User: The target is a universal stress family protein from an unclassified Phascolarctobacterium.

Target sequence: MKKIFVAIDGSEHAWKALDYAAELAKGMKCSLFVYTALKPSDSGALLAMYDMDDPMLATEVSGLDDLGDKLLAQAKERIGGSVEAEYEYQVGYPPEMILSAAEKSGAGMIVMGSRGLSGIKELLLGSVSNHIVHYAKVPVVIVK

Starting nanobody, numbered sequentially: EVQLVESGGGLVQAGGSLRLSCVASGIDIESNHLAWYRQPPGNERDWVATIFRQGTLYADSVKGRFTVSRDNAKNTLYLQMNSLEPEDTATYYCWDDDLDIWGQGTLVTVSS

Here is the predicted structure of the unmutated complex.
């Protein structure tokens, strides 16, 4: 295995997943592919969390580009130089984008949080992670 | 039961216009986040536009050409597509973000 794919969305569970994926990659001497699938409806919550411009400005496309860049910059700062990593974001429907991006990356494993930004705390898995576990063609690690 | 039914697709020449409709049942369209996505032949679904209670967002590729709107009385979401290009050829889907429910899609073909 030469590459681990990790999906992040700015949630607490996603940051834990990133840390875990970085430890795995170091131990296995492989690289990371750090991916953010931005769902447009999440833009308001993310803007408020990162203290960016007024949440009402979340209706602008520049706000989504800034969010993507901000999330990946935060991921890069969090990992530092501890492991070789690539970073990418795309806007759209996260379940399909994550599966497609993971396959195109050639990663041998997908790592992600159990829940995302809007996940219900009573559930073991959010809707996105549940979809990935069901349809992924490689091992999936769910980080709580 | 929640249903989303798209209509208004068809064949149009480049530079032309088309308006798509998405009629919702079983939900109040005003309360939910709704979006348009499109799937070009042989490709994944791409995001087109999202409508919130207090605003809209558009993909860069359609800004200035496409407008999303809603008619709460008819419980219908619209996508007005102007200045159509061959690259806009796709099956267009209406999506309810809150319920993760898709319509069946309507095909738009833009000829050069």
């Amino acid at each position: 295995m030469k590459k681990i794919f990790v999906a992040i969305d700015g949630s607490e569970h996603a940051w834990k997943a990133l840390d875990y994926a970085a430890e795995l990659a170091k131990g296995m001497k492989c690289s990371l592919f750090v991916y953010t699938a931005l769902k447009p409806s999440d833009s308001g919550a993310l803007l408020a969390m990162y203290d960016m411009d007024d949440p009402m400005l979340a209706t602008e496309v520049s706000g989504l580009d800034d969010l993507g860049d901000k999330l990946l910059a935060q991921a890069k700062e969090r990992i530092g130089g501890s492991v070789e990593a690539e970073y990418e974001y795309q806007v759209g429907y996260p379940p399909e984008m994550i599966l497609s991006a993971a396959e195109k990356s050639g990663a041998g494993m997908i790592v992600m949080g159990s829940r995302g930004l809007s996940g219900i705390k009573e559930l073991l898995l959010g809707s996105v992670s549940n979809h990935i576990v069901h349809y992924a063609k490689v091992p999936v690690v769910i980080v709580k | 039961e929640v249903q989303l039914v798209e209509s208004g697709g068809g064949l149009v020449q480049a530079g032309g216009s088309l308006r798509l409709s998405c009629v919702a049942s079983g939900i109040d369209i005003e309360s939910n986040h709704l979006a348009w996505y499109r799937q070009p032949p042989g490709n994944e679904r791409d995001w087109v536009a999202t409508i919130f209670r207090q605003g809209t967002l558009y993909a860069d590729s359609v800004k200035g050409r496409f407008t999303v709107s809603r008619d709460n009385a008819k419980n219908t979401l619209y996508l007005q597509m102007n200045s159509l290009e061959p690259e806009d050829t796709a099956t267009y889907y209406c999506w309810d973000d809150d319920l993760d429910i898709w319509g069946q899609g309507t095909l738009v073909t833009v000829s050069s």

Model: All structures and changes in binding discussed here are predictions, not measurements.

User: Is G55D+T56K+L57Q+D97L predicted to make this nanobody a better binder? In its CDR2, G55 has no steady contact, T56 grazes target T59, and L57 rests against target P40, A58, T59, E60 and L64. In CDR3, D97 lies against target K39, forms a salt bridge with it and hydrogen-bonds to target S41.

Model: No, a far worse one by prediction, with no reliable placement on the target. Leucine cannot replace D97's polar bonds, though any of these changes could contribute.

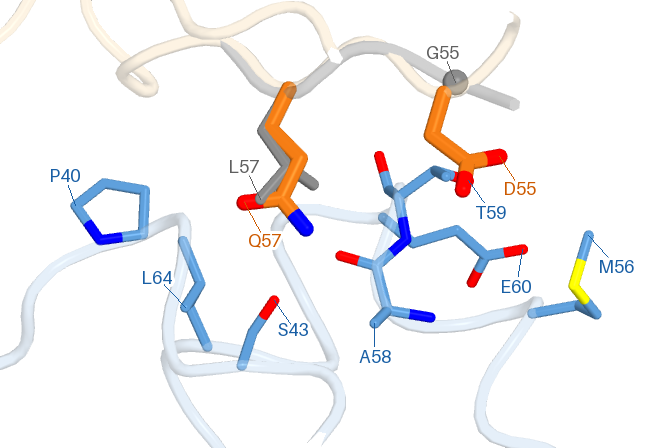
L57Q and G55D overlaid on the parent's pose near target P40, T59 and E60, with old side chains gray, new ones orange and target residues blue. Each close-up shows one of several predicted models, with close polar atoms joined by dashes; the discussion ignores those that don't recur across predictions.

User: L99N changes a CDR3 residue with no steady target contact: gain, loss, or wash?

Model: A predicted wash. Asparagine finds no partner either, which probably explains it. The parent sequence stays.

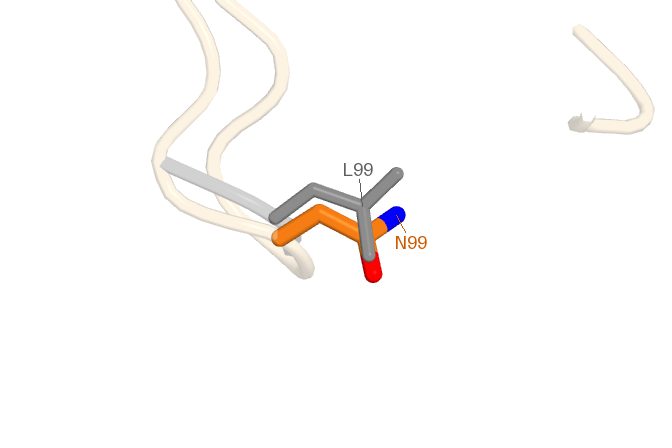
L99N, with no target residue close enough to draw.

User: In CDR1, H33 sits against target S41. Is H33I predicted to bind better or worse than the parent sequence?

Model: Better, in the prediction. I33 still meets S41, while binder F52 loses contact with target P40. A branched, nonpolar side chain may fit here more snugly than histidine's ring. H33I joins the parent sequence.

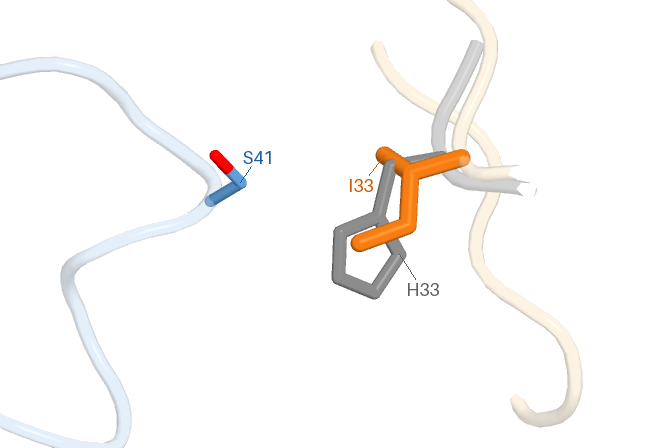
H33I beside target S41.

User: Is Q54E+T56V+L57K+D97E worth synthesizing, judging by predicted binding? Q54 in CDR2 has no steady partner, T56 brushes target T59, L57 now leans on target T59 and E60, and D97 holds K39 and S41.

Model: No, it is predicted to bind worse. E97 keeps the aspartate's contacts, K57 hydrogen-bonds to target S43 and the P40 backbone, and E54 and V56 have no partners. Binder I33 loses S41, and framework W47 loses target L64. The new bonds may not repay that lost packing.

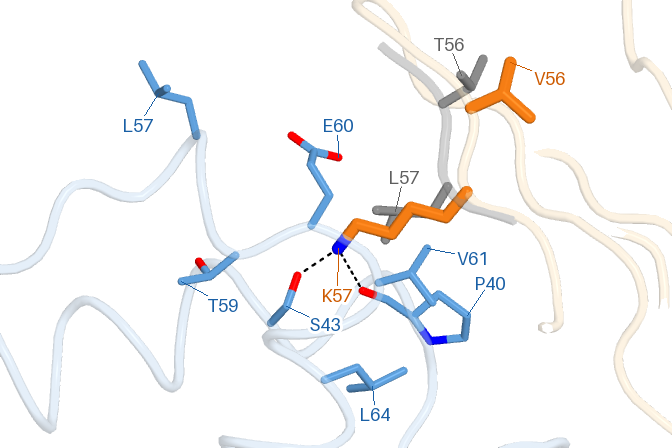
L57K and T56V near target P40, S43, T59 and E60.

User: Can S31D+I33F+R53K+D100E be regarded as beneficial? S31 in CDR1 and R53 in CDR2 lack steady contacts, I33 meets target S41, and D100 in CDR3 rests on and hydrogen-bonds to target Y93.

Model: No, it is predicted to be highly detrimental, and its docking is uncertain. Larger side chains at 33 or 100 might crowd the interface, but the effects are not separable.

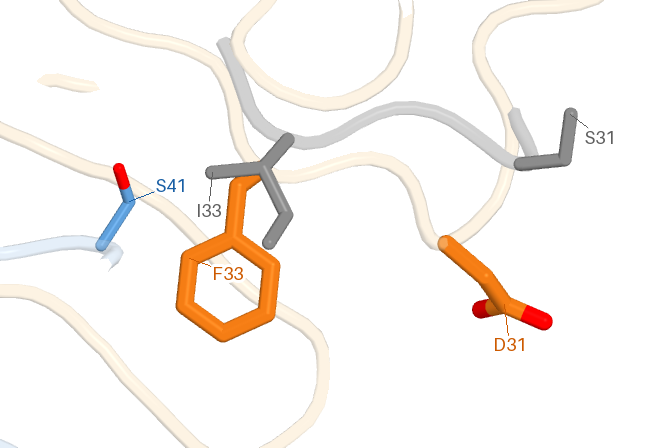
I33F and S31D, with target S41.

User: Does S31D alone, at that noncontacting position, tend to improve or spoil predicted binding?

Model: Neither, by prediction. D31 also has no steady partner, so it is unlikely to explain the previous loss by itself. It is not kept.

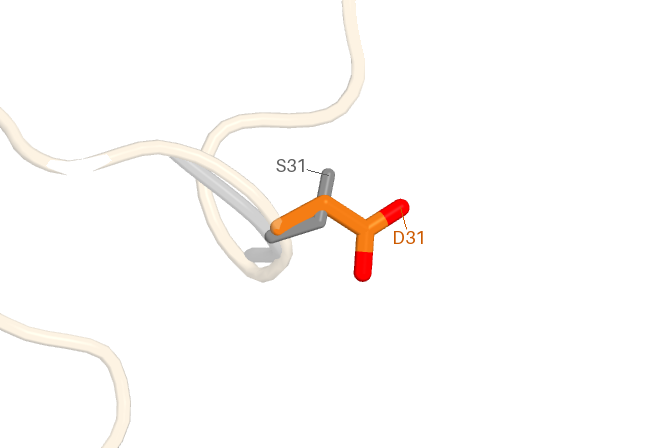
S31D, with no target residue near enough to show.

User: Is I33V+T56V+L99N+D100E expected to make a better binder? I33 contacts target S41, T56 skims T59, L99 is free, and D100 bonds to Y93.

Model: No, a worse one in the model. V33 hardly reaches S41, V56 still skims T59, and N99 stays free. E100 trades Y93 for a hydrogen bond to target S127. Binder Y37 loses its bond to the target G92 backbone, and binder W95 loses target K39. These losses plausibly outweigh the new bond.

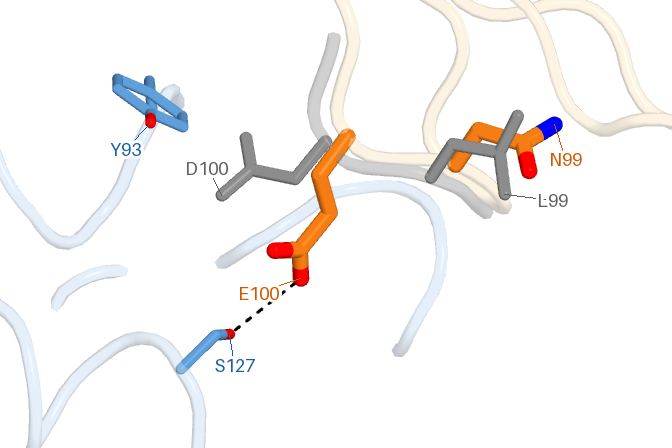
D100E and L99N, with target Y93 and S127.

User: Gain, loss, or wash for R53K+G55F+T56V+D97E? R53 and G55 have no steady contacts, T56 brushes target T59, and D97 engages K39 and S41.

Model: A large predicted loss, with no dependable binding position. An earlier candidate containing T56V+D97E still docks, so suspicion falls tentatively on R53K or on G55F, which could restrict a flexible turn.

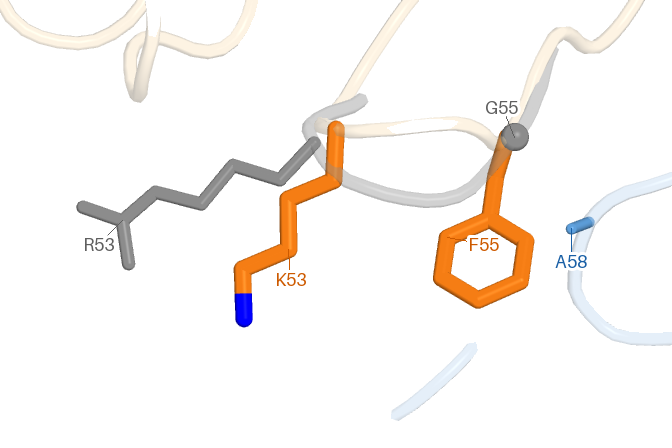
G55F and R53K overlaid on the parent's pose, with target A58.

User: Is L57H+A59W+W95L+D97E predicted to bind better or worse than the parent sequence? L57 touches target T59 and E60, A59 in CDR2 grazes V61, W95 in CDR3 lies against K39 and Y93, and D97 holds K39 and S41.

Model: Far worse, the prediction says, and its placement is unreliable. Losing the broad tryptophan surface at 95 or adding bulk at 59 could each hurt, though neither is isolated.

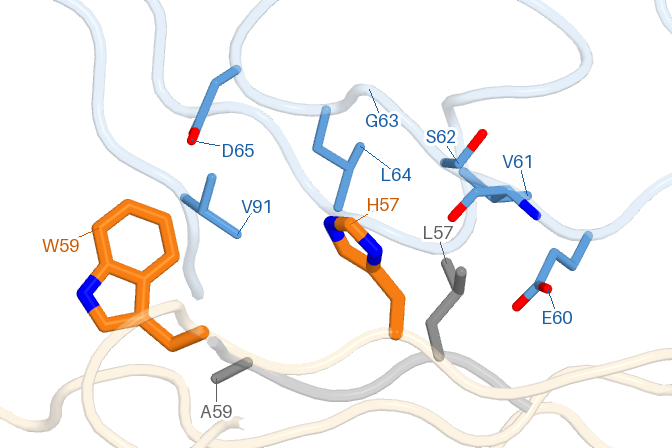
L57H and A59W near target E60, V61 and L64.

User: Is I33L+L57A+D97N+D100F worth making? The old residues contact the target at S41, at T59 and E60, at K39 and S41, and at Y93, respectively.

Model: No, predicted binding is much worse, without a trustworthy pose. N97 lacks the charge for a salt bridge, F100 lacks a hydrogen-bonding group, and A57 offers less surface. Any could matter.

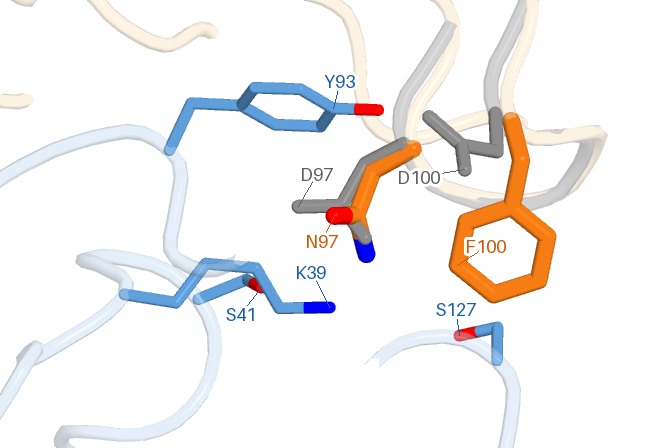
D97N and D100F overlaid on the parent's pose near target K39, S41 and Y93.

User: Can L57M+Y58F+D97R+D100N be considered beneficial? L57 meets target T59 and E60, Y58 in CDR2 just reaches V61, D97 pairs with K39 and S41, and D100 with Y93.

Model: No, it is strongly detrimental in the prediction, and no convincing complex emerges. Arginine at 97 might repel target K39, although the other changes may share the blame.

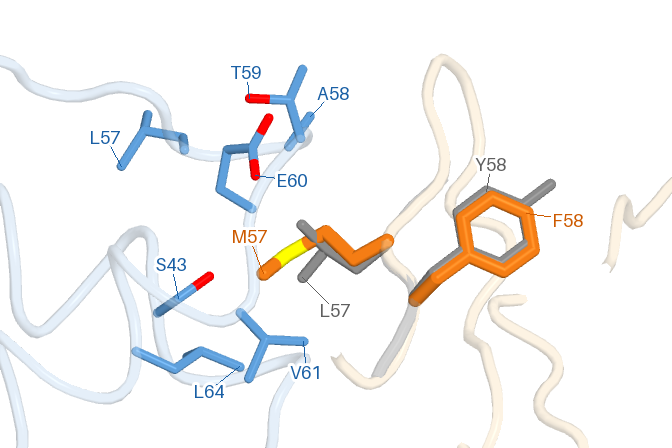
L57M and Y58F overlaid on the parent's pose near target T59, E60 and V61.

User: G55 has no steady target contact. Does G55K tend to improve or spoil modelled binding?

Model: It is predicted to spoil it badly, leaving the placement uncertain. The contacts do not explain this; the effect may depend on neighboring loop residues.

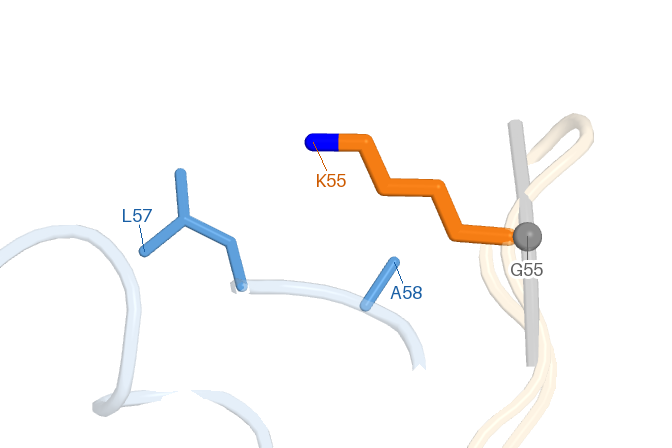
G55K overlaid on the parent's pose near target L57 and A58.

User: D100 rests on and hydrogen-bonds to target Y93. Is D100E alone expected to make a better binder?

Model: No, a worse one by prediction. E100 again switches to target S127. Binder Y37 loses its G92 bond, and W95 and D97 lose packing against K39, though D97 gains some against S41. With charge unchanged, the extra length probably shifts the fit.

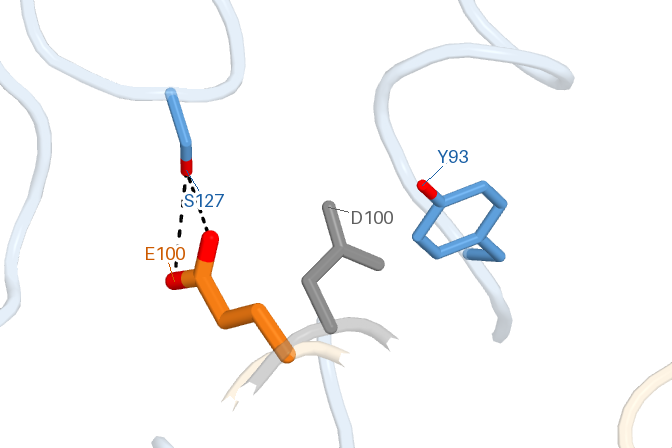
D100E with target Y93 and S127.

User: Is I29V+F52E+R53K+G55K a gain, loss, or wash? F52 in CDR2 sits against target S41, while I29 in CDR1, R53 and G55 have no steady contacts.

Model: A predicted gain, and this candidate becomes the parent sequence. E52 only brushes S41, the other new residues have no steady partners, and binder L57 regains target P40. The loop may settle differently, but no single change can take credit. G55K, harmful alone, is tolerated in this combination.

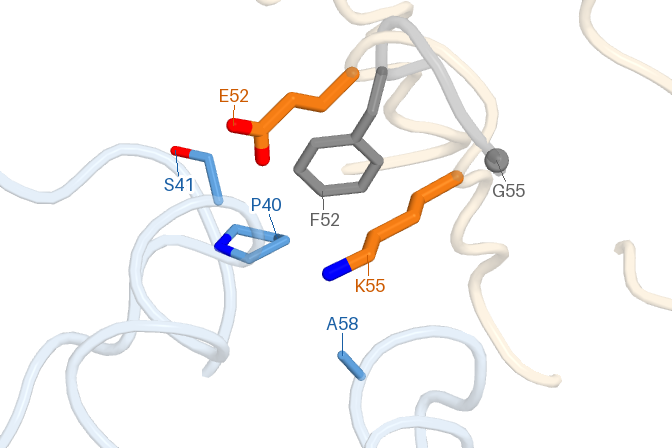
F52E and G55K near target P40, S41 and A58.

User: Binder L57 now lies against target P40. Is L57R predicted to bind better or worse than the parent sequence?

Model: Far worse, as modelled, with no reliable docking. A long, charged side chain probably suits the nonpolar proline ring less well than leucine does.

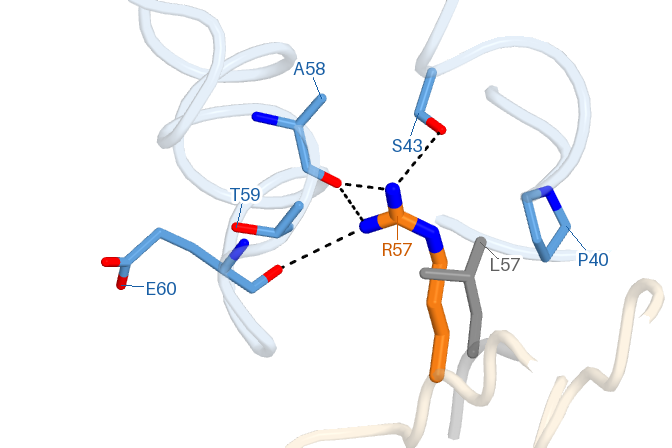
L57R near target P40, S43 and E60.

User: D97 still holds target K39 and S41. Is D97Q worth synthesizing?

Model: No, it is expected to bind far worse, and its pose is uncertain. Glutamine removes the charge and adds length, suggesting that a short acid best suits this site.

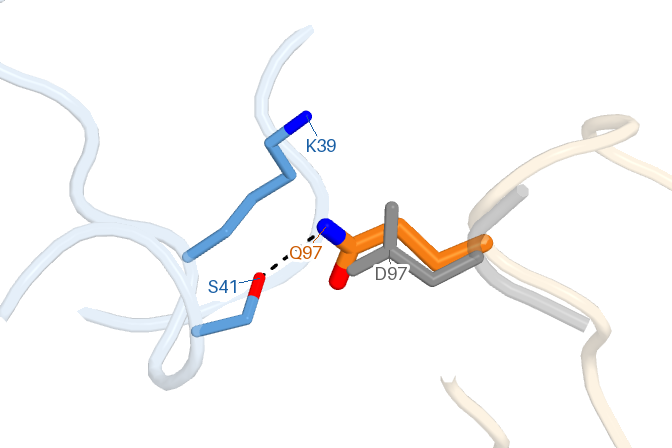
D97Q beside target K39 and S41.

User: Which design is best overall, and what does this target want?

Model: The best carries I29V+H33I+F52E+R53K+G55K. It is predicted to bind far better than the start, with moderate confidence in its interface.

Final sequence: EVQLVESGGGLVQAGGSLRLSCVASGIDVESNILAWYRQPPGNERDWVATIEKQKTLYADSVKGRFTVSRDNAKNTLYLQMNSLEPEDTATYYCWDDDLDIWGQGTLVTVSS

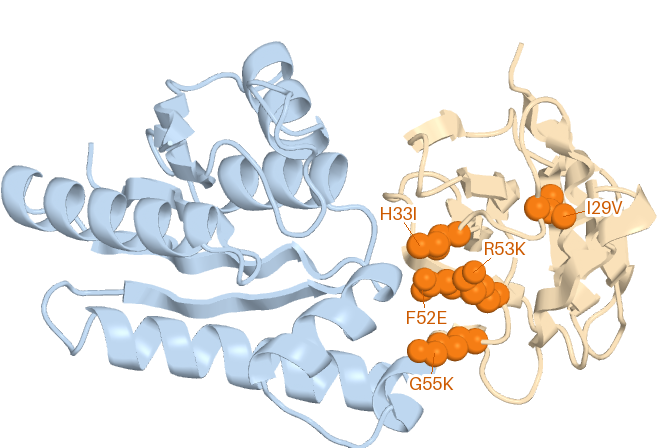
The final complex, with the target pale blue, the binder pale orange and changed side chains as orange spheres.

The predictions favor short acids in the binder's CDR3: D97 for target K39 and S41, and D100 for Y93. They also favor nonpolar I33 against target S41 and L57 against P40.

Aromatic binder residues supply further packing: Y37 on target G92 and Y93, W47 on P40, L64 and V91, W95 on K39 and Y93, and W102 on Y93. Framework E44 bonds to target S100 and K104, and R45 pairs with E96, while binder D60 sits near the like-charged target D65. Of these, only W95 is varied, and never alone, so their importance is inferred from contacts.

The predictions argue against neutralizing D97, lengthening D100, putting arginine at 57, or introducing G55K without its accompanying changes. The changes at noncontacting binder positions 31 and 99 offer no predicted benefit.